Minibinder design against a Phenylobacterium SRPBCC domain-containing protein

The target is an SRPBCC domain-containing protein from Phenylobacterium sp., or possibly one domain of it.

Target sequence: MRGVLLAAALFVAAPAVAEPAGTRGFEISGVVPAPPAKVFAVFTTPGGWKRLGVPFASVDFRLGGTIETNYDASAHVGQADNIKNQIVAFIPGRMLALRNIQAPPSFPYPKEFAATATVFEFRPAGAYATRVVVSGVGYGDGPAYDWLLDKFKQGDAWTLKALADSFAGKAQAPAATAPKFAKPAQP

The site consists mostly of strands. It takes in a hydrophobic stretch near the target's N-terminus and a largely nonpolar surface with several charged residues. The binder has 64 residues, arranged as a helix, two strands and a second helix.

Starting design: MSLKEILEKILEIRRKKFPKPGGENAEVSIVIVDDDGNILAAFIAPPWLLRFIERRLKEEEEEE

The two are predicted to dock like this:
């Protein structure tokens, strides 16, 4: 075993218990023709988000840092209509977990969305490919969560296709649905 | 360190640091580094999300 130095920074000592709104979710996967480290970098760099068709992105890649995105190329950090996702867990090159902390004012279910999480896994599929698994977790019951689950399952499926196409050299379609880390196309 | 071992260590640290009932649900930041200072894993996710992540990574290890 390598010498592992464990450092724990106590962030919140005893918060109100943060239970999920429910146990519903989705899981989708696809094979991307690039090694895990390169695929992981797509989600953890501004250039990676631009590769996926998100013209504005700012990434503070650290625990508790934010990924801030907008479909408006003229956006800047700190805008109230930016989408902000907080990095709540990562294992470099293998796993990234995000939680939404800001949605645009027009987004219909910001409270419900913030109660969910998205987990990306980057599983080696040989030396030159990655099986990317995207899981939406913590979805409750009711119309808000039904809408969110439907839209983000579709958006993440689009993201997986765009990701795979970008490494295969194919042109990407514009984001017509609400990608997970971009401004929802609707409502 | 394997992905499973990383997550088991995080959950073990949480249980030991907060042994009383309800403490297993405390949010705490955990960073695991190697001797060179490279981050091997970093977590501030709530316990329900950590349990999900652990389960998924255990499944991956078993498939390999």
């Amino acid at each position: 075993m390598r010498g592992v130095l464990l450092a724990a920074a106590l962030f919140v000592a005893a918060p109100a218990v943060a239970e999920p709104a429910g146990t519903r979710g989705f899981e989708i996967s696809g094979v991307v023709p690039a090694p895990p480290a390169k695929v992981f970098a797509v989600f953890t760099t501004p250039g990676g988000w631009k590769r996926l068709g998100v013209p504005f992105a700012s990434v503070d890649f650290r625990l508790g840092g934010t990924i801030e995105t907008n479909y408006d190329a003229s956006a800047h950090v700190g805008q109230a209509d930016n989408i902000k996702n907080q990095i709540v867990a990562f294992i470099p090159g293998r796993m990234l977990a995000l939680r939404n902390i800001q949605a645009p004012p027009s987004f219909p279910y910001p409270k419900e969305f913030a109660a969910t999480a998205t987990v990306f896994e980057f599983r080696p599929a040989g030396a030159y490919a990655t099986r990317v698994v995207v899981s939406g977790v913590g979805y409750g019951d009711g119309p808000a969560y039904d809408w969110l689950l439907d839209k983000f399952k579709q958006g993440d499926a689009w993201t997986l296709k765009a990701l795979a196409d970008s490494f295969a050299g194919k042109a990407q379609a514009p984001a017509a649905t609400a990608p997970k880390f971009a401004k929802p196309a609707q409502p | 360190m394997s992905l499973k071992e990383i997550l088991e260590k995080i959950l073990e640290i949480r249980r030991k640091k907060f042994p009383k009932p309800g403490g297993e649900n405390a949010e705490v930041s955990i960073v695991i580094v190697d001797d060179d200072g490279n981050i091997l894993a970093a977590f501030i996710a709530p316990p329900w999300l950590l349990r999900f992540i652990e389960r998924r990574l255990k499944e991956e290890e078993e498939e390999e």

All structures and effects on binding here are computed rather than measured, and reflect how a prediction model judges the interface. Each variant is made from, and compared with, the working design, meaning the best one so far.

1. Scored tyrosine in place of Phe18, in a binder loop. Predicted verdict: neutral. Phenylalanine rests against target Leu10, whereas tyrosine only grazes target Phe11. The Leu10 contact seems dispensable, at least with an aromatic ring retained, and Phe18 stays.

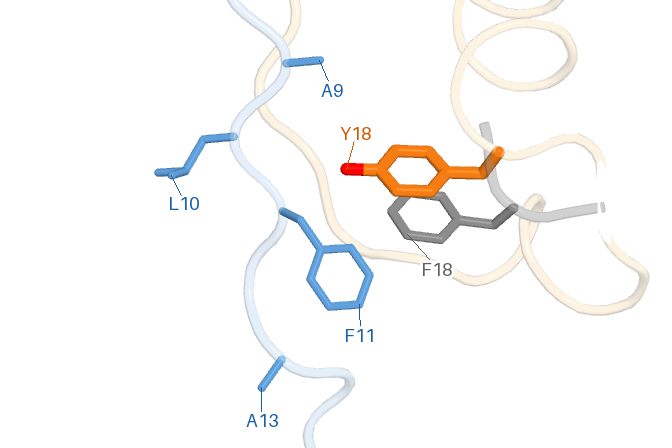
Tyrosine in place of Phe18, with the old side chain gray, the new one orange, and target Ala9, Leu10, Phe11 and Ala13 blue. Here and below, any dashes link polar atoms that lie close in one sampled model; the description keeps to bonds found in a majority of the models.

2. It would seem that histidine in place of Asp35, in a binder loop, leaves predicted affinity where it was. Aspartate lies against target Gly3 and hydrogen-bonds to its backbone. Histidine instead bonds to the backbone of target Val4 and leans on target Leu6. This looks like an even trade, and it is not adopted.

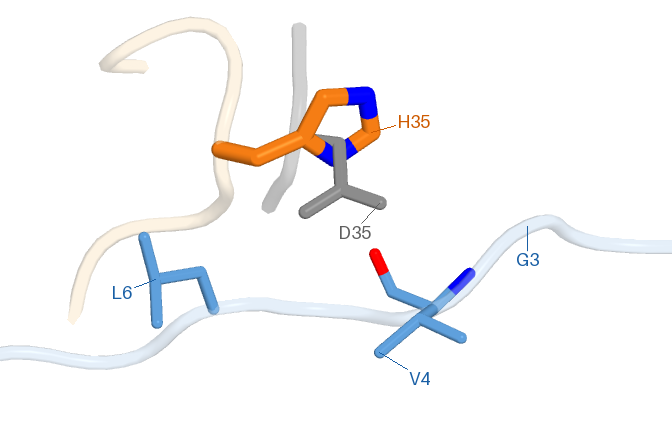
Histidine in place of Asp35, with target Gly3, Val4 and Leu6.

3. With methionine in place of Val28, in its first strand, the binder is predicted to bind about the same. Valine sits against target Leu10, while the longer, more flexible methionine only brushes target Ala9, Leu10 and Phe11. Binder Glu60 also loses its salt bridge to target Arg94, at no evident cost. Val28 stays.

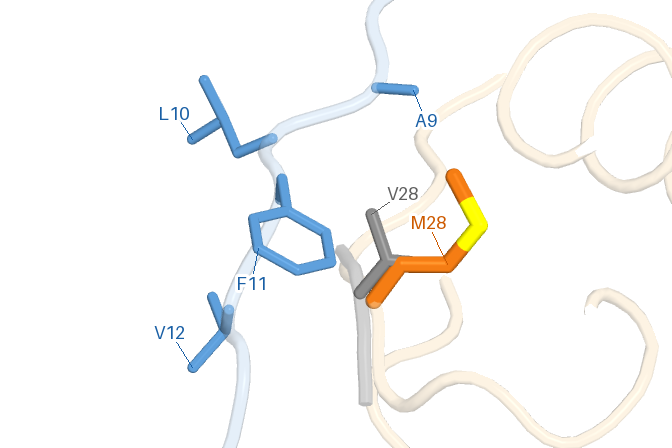
Methionine in place of Val28, with target Ala9, Leu10, Phe11 and Val12.

4. Scored proline in place of Glu60, in the binder's second helix. Predicted verdict: loss. Glutamate forms salt bridges with target Arg94 and Arg123, though it lies near the like charge of target Glu121. Proline makes no lasting contact, and the bridge from binder Glu63 to target Arg123 goes too. Lacking an amide hydrogen, proline probably distorts this end of the helix. The mutation is dropped.

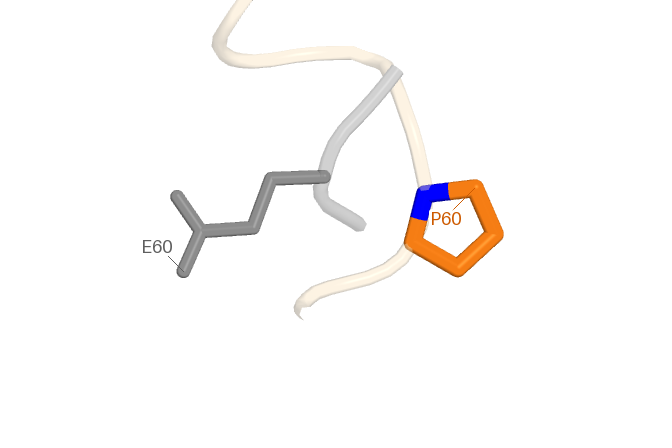
Proline in place of Glu60, with the old binder laid onto the new pose and no target residue near enough to draw.

5. Lysine in place of Arg56, in the binder's second helix, would seem to leave modelled affinity unchanged. Arginine pairs with target Glu27 and Glu121 and hydrogen-bonds to target Ser135. Lysine keeps the Glu27 bridge and still lies against Glu121, but gives up the other bonds. A long, positive side chain may be enough here. Arg56 stays.

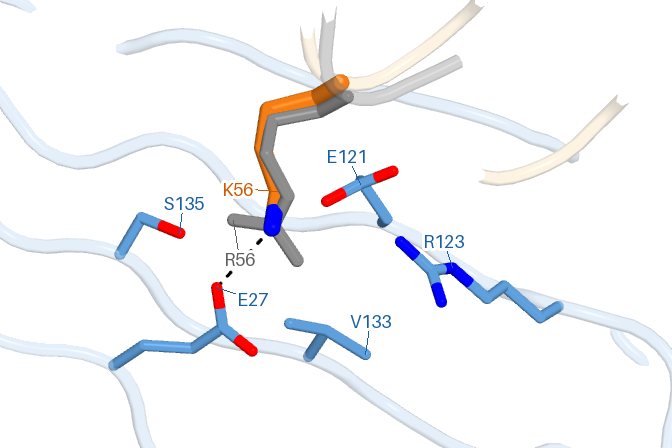
Lysine in place of Arg56, with target Glu27, Glu121, Arg123, Val133 and Ser135.

6. With tyrosine in place of its own Glu27, in the first strand, the binder is expected to bind much as before. Glutamate only skims target Leu10, Val12, Ala13 and Pro15. The tyrosine ring settles against Pro15, while binder Ile53 loses touch with target Val119. The changes may offset each other, and the working design stands.

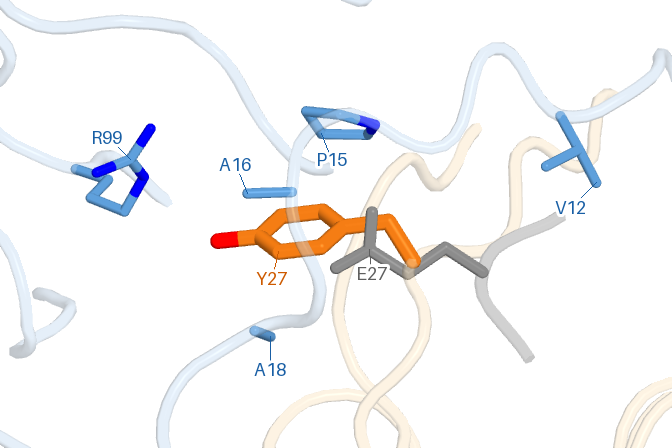
Tyrosine in place of binder Glu27, with target Val12, Pro15, Ala16, Ala18 and Arg99.

7. Scored proline in place of Val31, in the binder's first strand. Predicted verdict: a large loss. Valine shares a backbone hydrogen bond with target Ala7, part of the pairing between binder and target strands. Proline holds no steady contact, and binder Leu3 and Ile53 part from target Ile91 and Val119, respectively. Proline cannot donate a backbone hydrogen bond, so it likely breaks the pairing and unsettles the wider interface. Val31 stays.

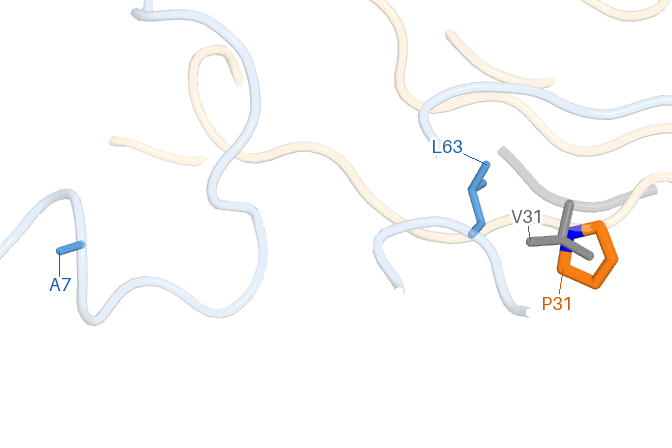
Proline in place of Val31, with target Ala7 and Leu63.

8. It would seem that arginine in place of Leu7, in the binder's first helix, leaves predicted affinity higher. Neither residue has a stable contact with the target, and elsewhere binder Ile53 comes away from target Val119, so the contacts do not explain the gain. Arg7 enters the working design.

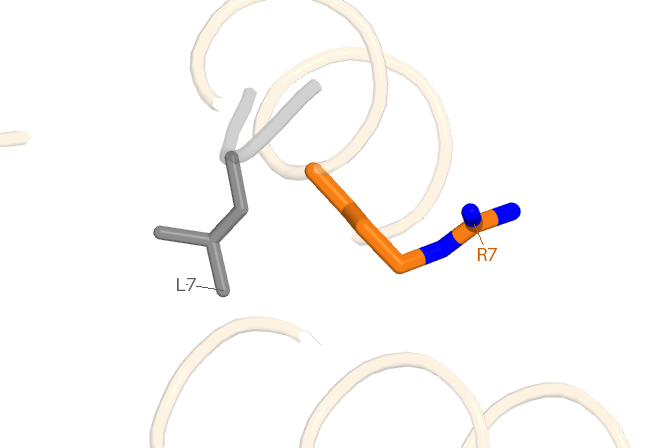
Arginine in place of Leu7, with no target residue near enough to draw.

9. With glutamate in place of Ser29, in its first strand, the binder is predicted to bind far better. In the working design, serine touches target Leu10 and hydrogen-bonds to its backbone. Glutamate lies against target Leu63 instead. It forms no salt bridge, so its longer reach may matter more than its charge, although this hardly accounts for so large a gain. Glu29 is carried forward.

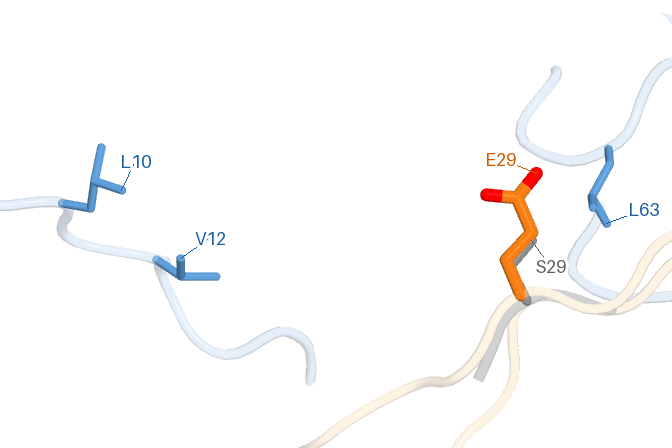
Glutamate in place of Ser29, with target Leu10, Val12 and Leu63.

10. Scored phenylalanine in place of Leu40, in the binder's second strand. Predicted verdict: neutral. Leucine makes only glancing contact with target Ile91 and Pro92, and the larger ring reaches target Val4. That residue is in a loop near the chain's end, where extra packing may be worth little. Leu40 stays.

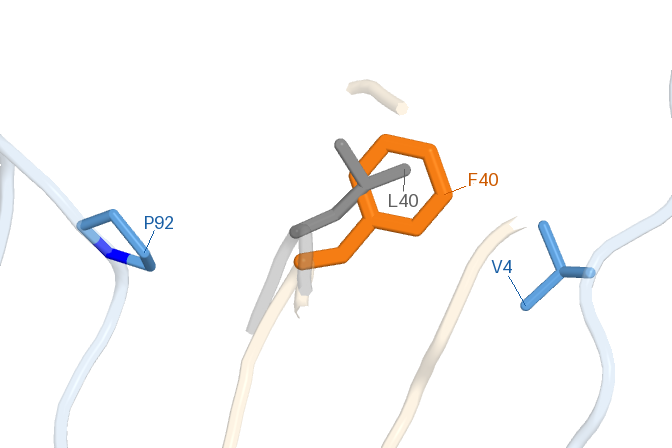
Phenylalanine in place of Leu40, with target Val4 and Pro92.

11. Glutamine in place of Phe52, in the binder's second helix, appears to leave computed affinity where it was. The ring covers target Val119, Ser135 and Val137, of which glutamine retains only Val137. Elsewhere, binder Lys9 meets target Ala7, binder Phe18 meets target Phe11, and binder Val33 gains a backbone hydrogen bond with target Leu6. These may compensate for the lost nonpolar cover. Phe52 stays.

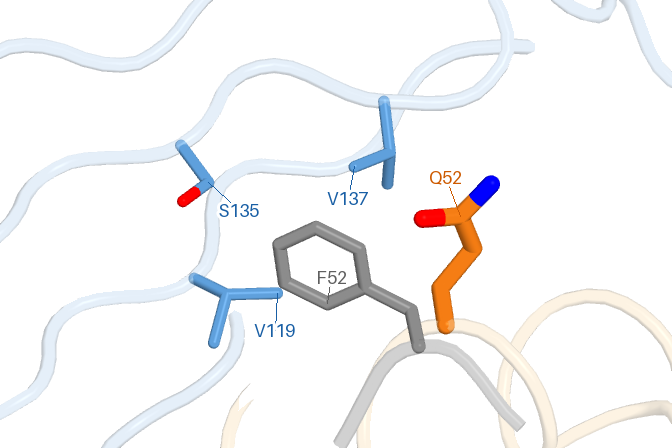
Glutamine in place of Phe52, with target Val119, Ser135 and Val137.

12. With methionine in place of Glu60, in its second helix, the binder is expected to bind better. Glutamate bridges to target Arg94 and touches Arg123, but sits close to the negative target Glu121. Methionine nestles against all three, while new salt bridges join binder Glu59 to target Arg123 and binder Glu64 to target Arg94. It plausibly relieves the repulsion while, unlike proline, preserving the helix. Met60 joins the working design.

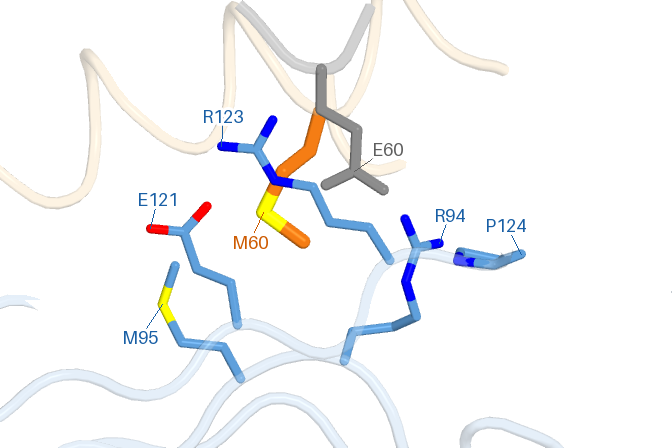
Methionine in place of Glu60, with target Arg94, Met95, Glu121, Arg123 and Pro124.

13. Scored isoleucine in place of binder Glu27, in the first strand. Predicted verdict: loss. By now this glutamate forms a salt bridge with target Arg99. Isoleucine exchanges it for a backbone hydrogen bond with target Val12, and binder Leu3 gains contact with target Arg94. The bridge seems to be worth more, which would also fit tyrosine being tolerated earlier, when there was no bridge to lose. Glutamate stays.

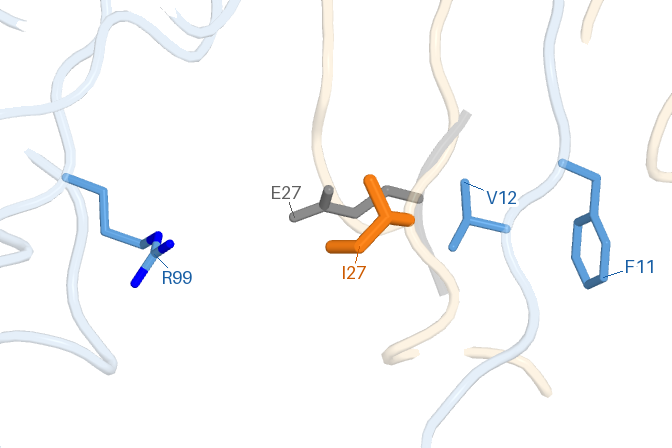
Isoleucine in place of binder Glu27, with target Phe11, Val12 and Arg99.

14. It would seem that glycine in place of Ala41, in the binder's second strand, leaves predicted affinity unchanged. Both residues lie just within reach of target Phe90 and Ile91, so the methyl group apparently adds little. Binder Asn25 loses its hydrogen bond to the backbone of target Glu19 without a clear penalty. Ala41 stays.

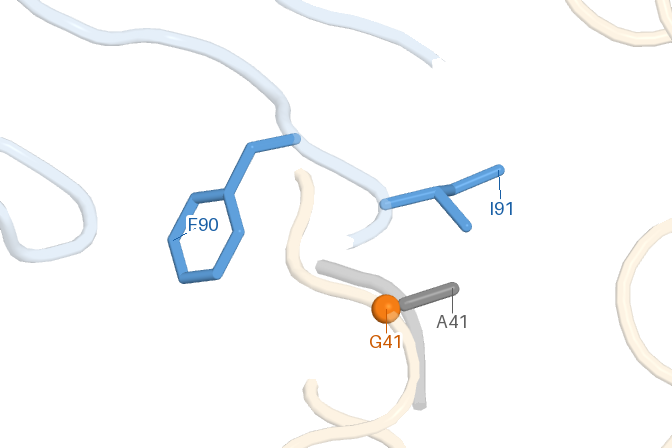
Glycine in place of Ala41, with target Phe90 and Ile91.

15. With valine in place of its loop residue Phe18, the binder is predicted to bind worse. At this stage neither side chain holds a contact with the target. Binder Ile44 gains packing against target Val88, but binder Val31 loses its backbone bond to target Ala7. Since tyrosine is tolerated in an earlier design, an aromatic ring here may support the binder's own fold and, through it, the strand pairing. The mutation is dropped.

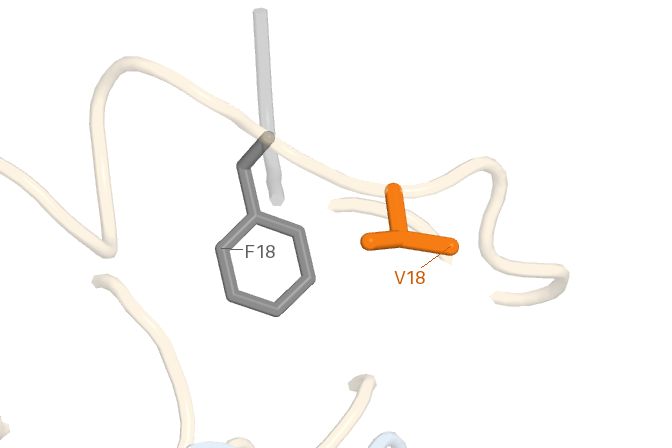
Valine in place of Phe18, with the old binder laid onto the new pose and no target residue near enough to draw.

The best design carries arginine in place of Leu7, glutamate in place of Ser29 and methionine in place of Glu60. It is predicted to bind far better than the starting design, and its interface is modelled with confidence.

Final design: MSLKEIREKILEIRRKKFPKPGGENAEVEIVIVDDDGNILAAFIAPPWLLRFIERRLKEMEEEE

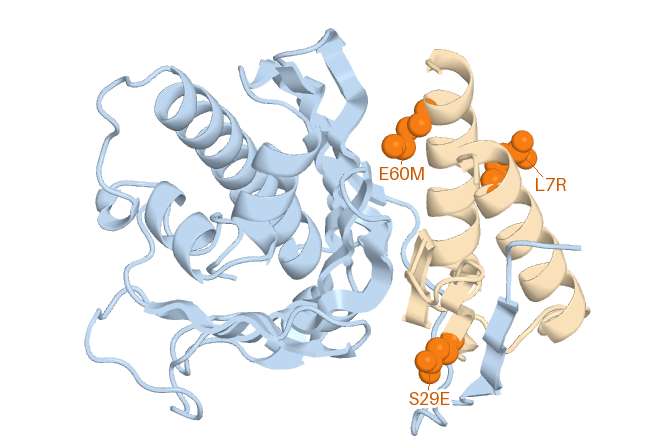
The whole final complex, with the target pale blue, the binder pale orange and the side chains that differ from the start as orange spheres.

The predictions favor a binder that pairs its backbone with two stretches of the target: binder Val31 and Val33 with target Ala7 and Leu5, and binder Ala42 and Ile44 with target Phe90 and Val88. Nonpolar side chains at binder Phe43, Trp48, Leu49, Ile53 and Leu57 cover more of the site, though none is tested by mutation. Binder position 56 accepts arginine or lysine opposite target Glu27 and Glu121, and positions 28, 35, 40, 41 and 52 each tolerate the one replacement tried.

On the binder, the predictions also favor an uncharged, helix-compatible methionine at 60 with acidic neighbors for target Arg94 and Arg123, glutamate at 29 against target Leu63, and glutamate at 27 where it can reach target Arg99. Arginine at 7 and an aromatic ring at 18 are preferred even without direct contact. The predictions argue against proline in the pairing strand or the second helix, valine at 18, and trading the salt bridge at 27 for a nonpolar side chain.